# Tuning a minibinder against cytochrome c

The binder covers a mostly helical surface of a Campylobacterota cytochrome c, where methionine, tyrosine and leucine side chains lie among basic and acidic ones. All structures and binding outcomes here are computed rather than measured.

Target sequence: MKILLSILMAAMMSTSLFAADKLHKAQLQSDMRLMLNSLVDVQRAGFYNYKDGLLVSIKNLKAGLKSLKSTDAKSYLPKDHKNADRFAKKRVSMIEMYADDLSASVEDGNMDDAFDDFVLLQRQCTSCHIRLRKDF

Starting binder, 73 residues in three helices: DERRRELKARLRSLYRQLEAARSEEEARQIELEIDQADLELLKSLPPPESEEEAEARDEALEAIRESIEELSQ

Each variant is compared with the working design, the best so far. Mutations always refer to the binder.

## L32→I + E70→D

Problem: Is L32→I + E70→D predicted to help or harm binding?

Solution: It helps, and both mutations enter the working design. On helix 3, E70 hydrogen-bonds to target N83 and rests against target R86; the shorter D70 instead forms a salt bridge with R86. Position 32, on helix 2, has no lasting contact either way. Binder R4 also gains a salt bridge to target D101. Better charge pairing may explain the gain, though neither mutation is tested alone.

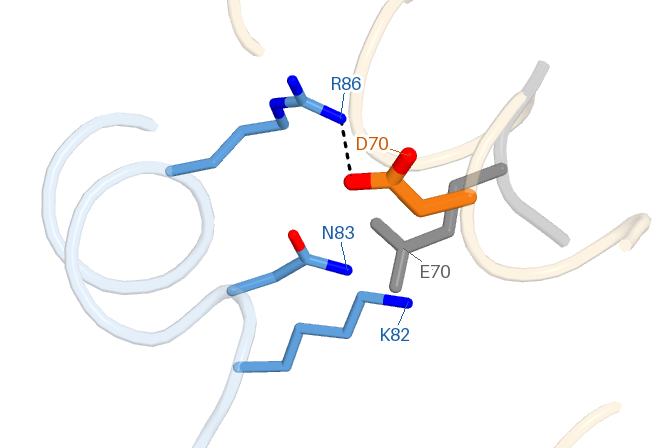
E70→D near target N83 and R86, with the old side chain gray, the new one orange and target residues blue. Throughout, dashed lines are the polar contacts of just the one model drawn; the discussion ignores those that don't recur across predictions.

## Y15→Q + E19→W + A60→H + A63→Q

Problem: What happens to binding with Y15→Q + E19→W + A60→H + A63→Q?

Solution: Predicted binding deteriorates sharply, and the variant is dropped. On helix 1, Q15 loses tyrosine's hydrogen bonds to target R91 and Q124 and its contact with L120. W19 trades a salt bridge to target R123 for contact with T126 and I130. On helix 3, H60 and Q63 both meet target S93. The new contacts may fail to make up for the tyrosine.

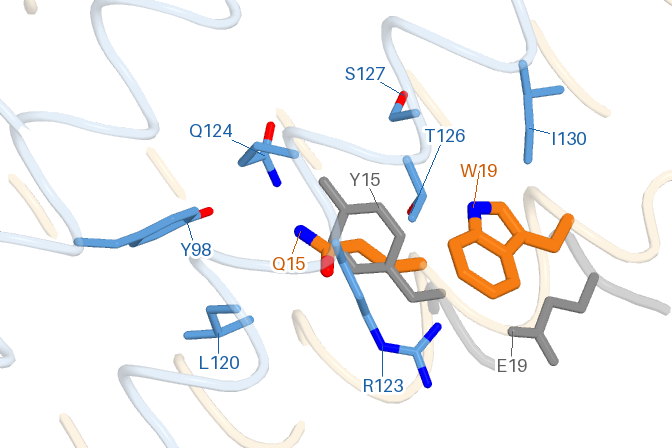
Y15→Q + E19→W among target L120, R123, Q124, T126 and I130.

## D35→N

Problem: Would adopting D35→N improve predicted binding?

Solution: No, it is a lateral move, so D35 stays. On helix 2, its salt bridge to target K90 becomes a hydrogen bond, suggesting that a neutral polar partner serves this lysine about equally well.

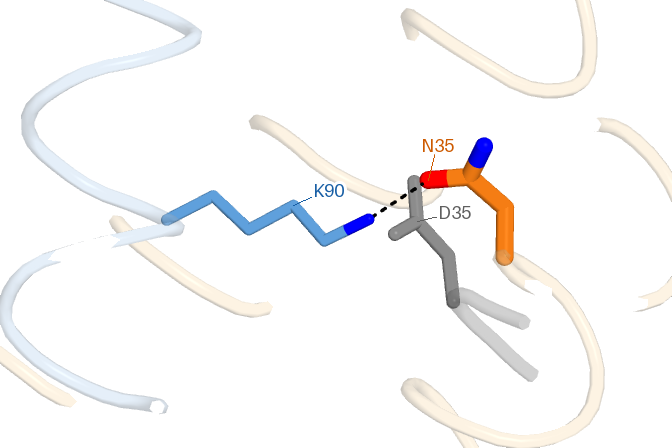
D35→N beside target K90.

## R4→L + K8→Q + R12→L + Y15→F

Problem: How would you describe the impact of R4→L + K8→Q + R12→L + Y15→F?

Solution: Strongly negative for predicted binding, so none is kept. Helix 1 loses its salt bridges to target D101, D116 and D117. F15 still lies against target L120 and R123 but lacks the hydroxyl for hydrogen bonding. Nonpolar contact apparently cannot replace all these polar links at once.

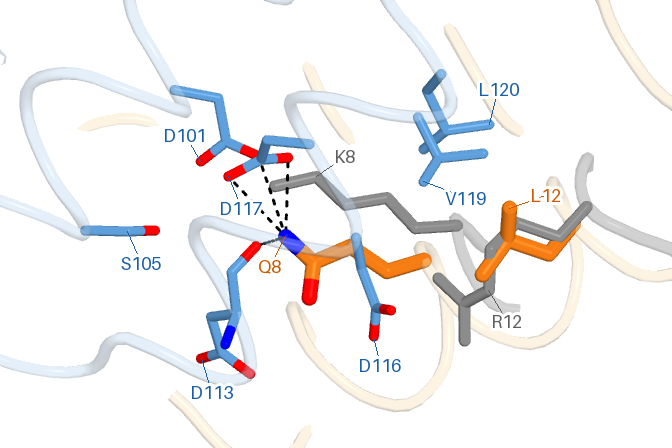
K8→Q + R12→L facing target D101, D116, D117 and L120.

## L11→A

Problem: Does L11→A help or harm modelled binding?

Solution: It helps, and A11 is carried forward. On helix 1, leucine leans on target L120, whereas alanine only grazes L120 and Y98. However, binder K8 now reaches target Y98, binder D38 pairs with target R91, and binder L45 meets target M97. The smaller side chain may let the surrounding interface settle closer.

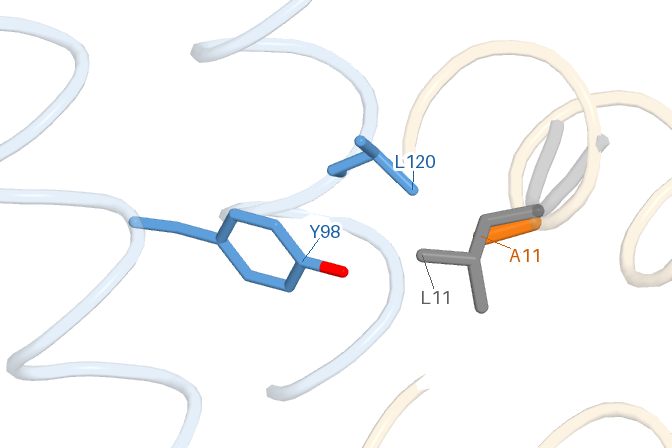
L11→A next to target Y98 and L120.

## D38→I + I64→A

Problem: What becomes of binding with D38→I + I64→A?

Solution: It is predicted to fall steeply, and the working design stands. On helix 2, I38 keeps contact with target M94 but loses the salt bridge to R91. On helix 3, A64 hardly reaches target K90, which isoleucine rests against. Binder Y15 also loses its bond to target R91. Lost packing may matter as much as lost charge; this pair cannot separate them.

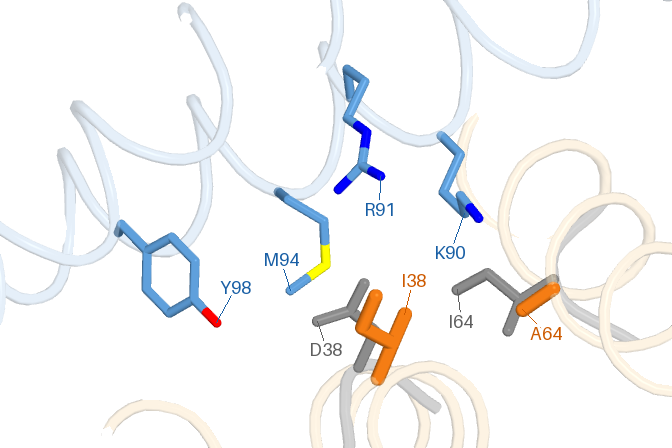
D38→I + I64→A around target K90, R91 and M94.

## R5→Y + K8→L + A11→G + R12→P

Problem: Would switching to R5→Y + K8→L + A11→G + R12→P improve binding?

Solution: No, it is a large predicted setback and is discarded. The variant cannot be placed reliably on the target, so its contacts are unknown. The mutations remove helix 1 partners of target D101, D113, D116 and D117, and glycine and proline may destabilize the helix itself.

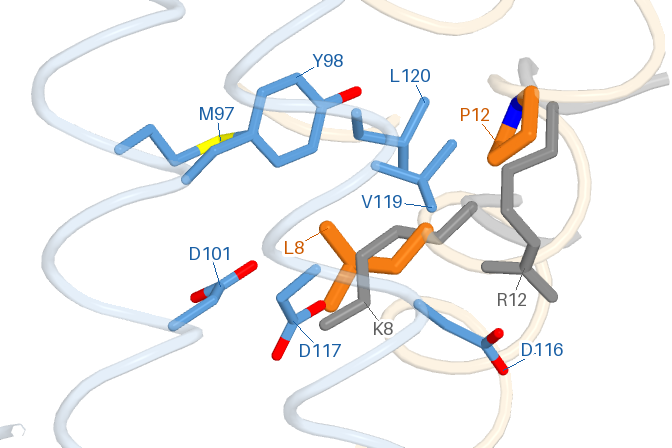
K8→L + R12→P overlaid on the working design's pose, near target D101, D116, D117 and L120.

## E59→I

Problem: How would you rate the effect of E59→I?

Solution: Negative for predicted binding, so E59 stays. This helix 3 glutamate only brushes target K89, and isoleucine makes no lasting contact. Binder D38 loses its salt bridge to target R91, but the local contacts do not explain the decline.

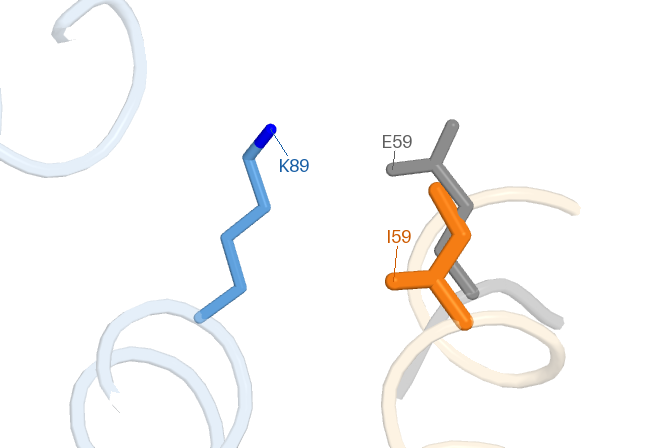
E59→I near target K89.

## R5→E + E31→K + L41→F + L42→E

Problem: Is R5→E + E31→K + L41→F + L42→E expected to help or harm binding?

Solution: It harms greatly and is set aside, with no dependable binding geometry. In the working design, R5 on helix 1 pairs with target D113. On helix 2, L41 and L42 cover target M94, M97 and Y98, while E31 has no stable contact. Plausibly, E5 repels the aspartate and E42 puts a charge against methionines.

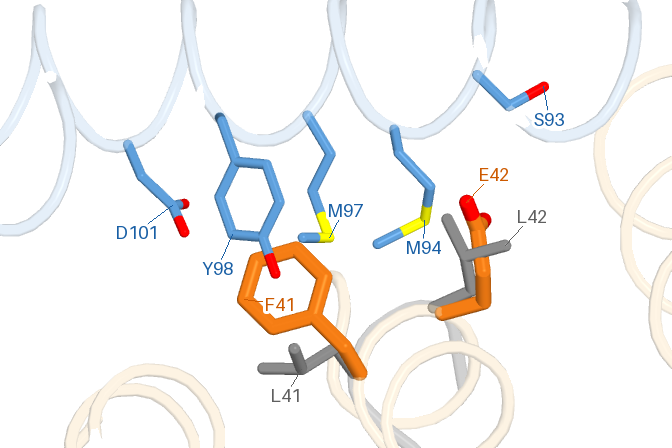
L41→F + L42→E overlaid on the working design's pose, by target M94, M97 and Y98.

## A37→V + D38→F + L61→Y + D70→S

Problem: How does binding respond to A37→V + D38→F + L61→Y + D70→S?

Solution: Predicted binding stays level, and nothing is adopted. On helix 2, F38 gives up the salt bridge to target R91 but spreads over S93, M94, M97 and Y98. On helix 3, S70 loses the bridge to target R86. Binder positions 37 and 61 make no lasting contact before or after. Broader packing may offset the lost charge pairs.

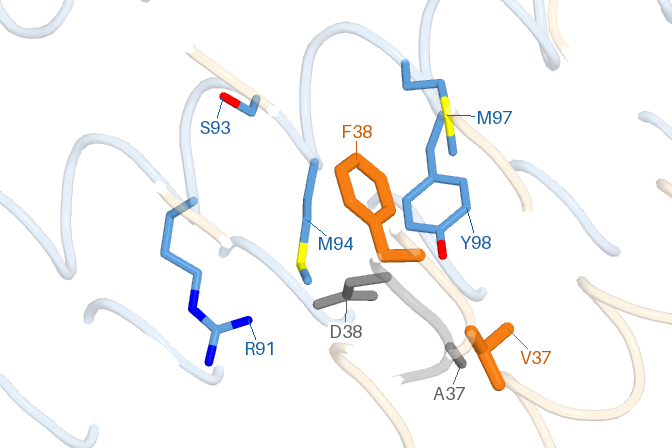
A37→V + D38→F with target R91, M94, M97 and Y98.

## R5→Y + A11→F + Y15→Q + A63→W

Problem: Would R5→Y + A11→F + Y15→Q + A63→W improve on the working design?

Solution: No, predicted binding is far worse, and the variant is dropped. No trustworthy pose emerges. Helix 1 gives up the side chains that bond to target D113 and Q124. Large rings also replace alanines facing target L120 and, from helix 3, target R86, which may crowd the interface.

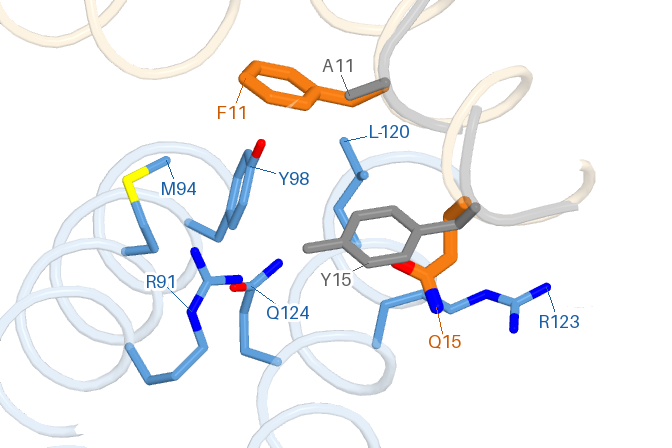
A11→F + Y15→Q overlaid on the working design's pose, among target R91, Y98, L120 and Q124.

## Y15→F + E19→D + I64→K + S67→A

Problem: What is the impact of Y15→F + E19→D + I64→K + S67→A?

Solution: Strongly negative in the prediction, so none is kept. On helix 1, F15 loses the hydrogen bonds to target R91 and Q124, while D19 preserves the bridge to target R123. On helix 3, K64 brings positive charge close to target R91, and A67 loses serine's hydrogen bond to target K90. Repulsion and missing hydroxyls are both plausible causes.

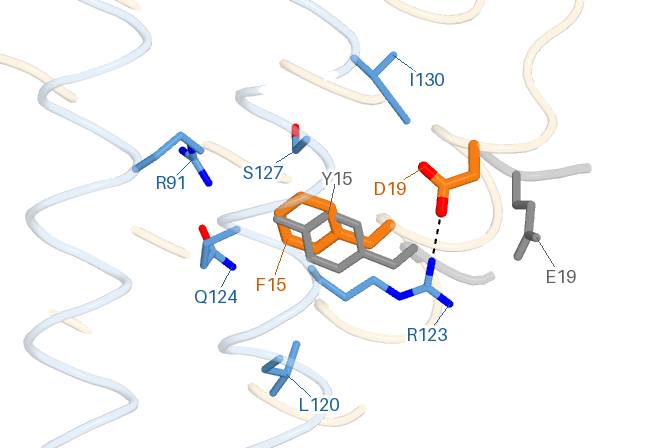
Y15→F + E19→D near target R91, R123, Q124 and S127.

## D35→N alongside A11

Problem: With binder A11 in place, does D35→N help or harm predicted binding?

Solution: Neither, really, and D35 remains. The helix 2 salt bridge to target K90 again becomes a hydrogen bond. Binder D38 switches its own bridge from target R91 to K90, perhaps compensating.

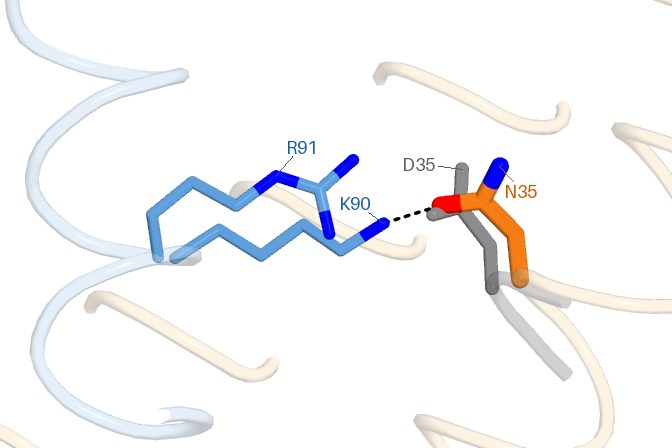
D35→N with target K90 and R91.

## E19→R + D35→N + L39→V + I64→M

Problem: What happens when the binder carries E19→R + D35→N + L39→V + I64→M?

Solution: Predicted binding improves, and all four enter the working design. On helix 3, M64 keeps contact with target K90 and adds M94, while binder S67 gains a hydrogen bond to target R86. On helix 1, R19 loses the bridge to target R123. On helix 2, N35 hydrogen-bonds to target K90, and position 39 still has no stable contact. Since D35→N alone changes little, flexible methionine packing is a plausible but unisolated explanation.

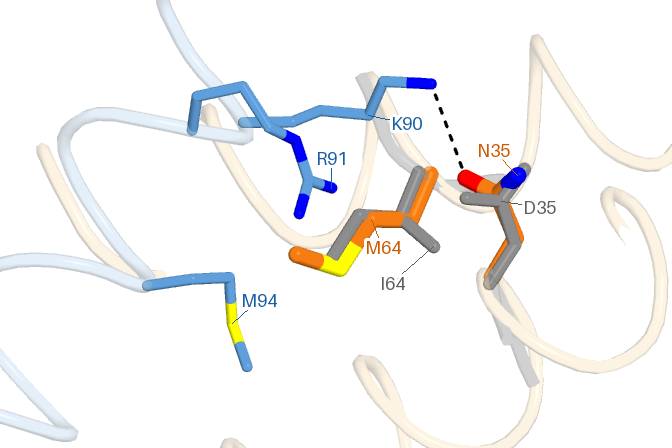
D35→N + I64→M around target K90, R91 and M94.

## R12→Y + E66→K

Problem: Would taking up R12→Y + E66→K improve predicted binding?

Solution: No, it is a sideways step and is not adopted. On helix 1, Y12 touches target V119 in place of D116 and L120. On helix 3, K66 still rests against target R86. Each mutation removes a salt bridge, so the contacts do not readily explain the level result.

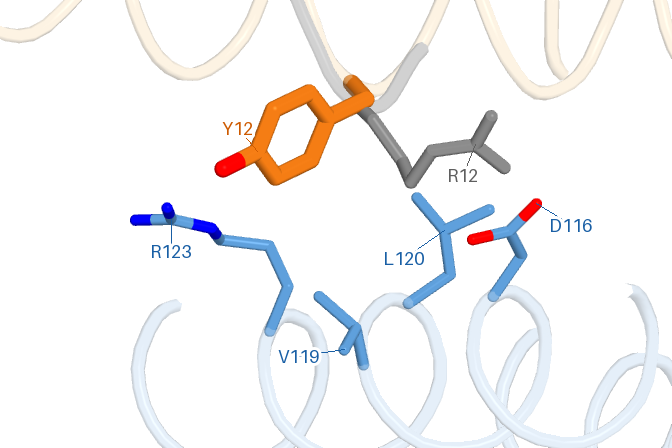
R12→Y near target D116, V119 and L120.

## A63→P + E66→K

Problem: How would you describe the effect of A63→P + E66→K?

Solution: Negligible for predicted binding, and the working design stands. On helix 3, P63 touches target R86 and K90 as alanine does, while K66 again loses the bridge to R86. A compact residue seems to fit binder position 63, despite proline's tendency to disturb helices.

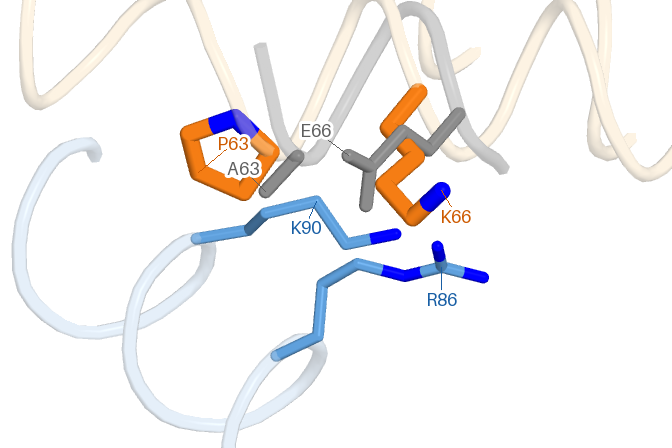
A63→P + E66→K beside target R86 and K90.

## What this target wants

The best design carries L11→A + E19→R + L32→I + D35→N + L39→V + I64→M + E70→D. It is predicted to bind far better than the start, with a confidently modelled interface.

Final sequence: DERRRELKARARSLYRQLRAARSEEEARQIEIEINQADVELLKSLPPPESEEEAEARDEALEAMRESIEDLSQ

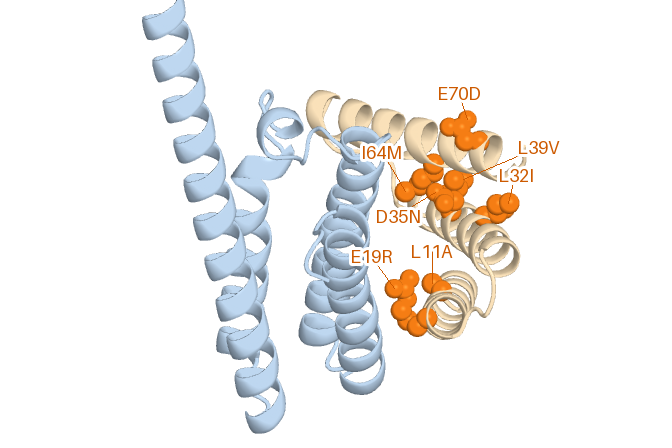
The final complex, with the target pale blue, the binder pale orange and side chains that differ from the start as orange spheres.

On helix 1, the predictions favor basic residues at 4, 5, 8 and 12 facing target D101, D113, D116 and D117, although binder R12 appears replaceable. They favor a small alanine at 11 and a tyrosine at 15, whose ring lies on target L120 and R123 and whose hydroxyl reaches R91 and Q124. Every variant replacing that tyrosine fares far worse, though always with other mutations.

In and just after helix 2, binder leucines 41, 42 and 45 cover target M94 and M97. Binder position 35 accepts aspartate or asparagine opposite target K90, and 38 seems to accept aspartate or a broadly packing ring. On helix 3, the favored arrangement is a compact residue at 63, a sizeable nonpolar one at 64, and serine at 67 and aspartate at 70 toward target R86.

The predictions argue against stripping several positive charges from helix 1, placing charges against the target's methionines, and replacing binder E59 with isoleucine. Bulky residues at binder positions 11 and 63 and helix breakers in helix 1 also look unfavorable. Most of these warnings rest on combined mutations, so the share due to each remains uncertain.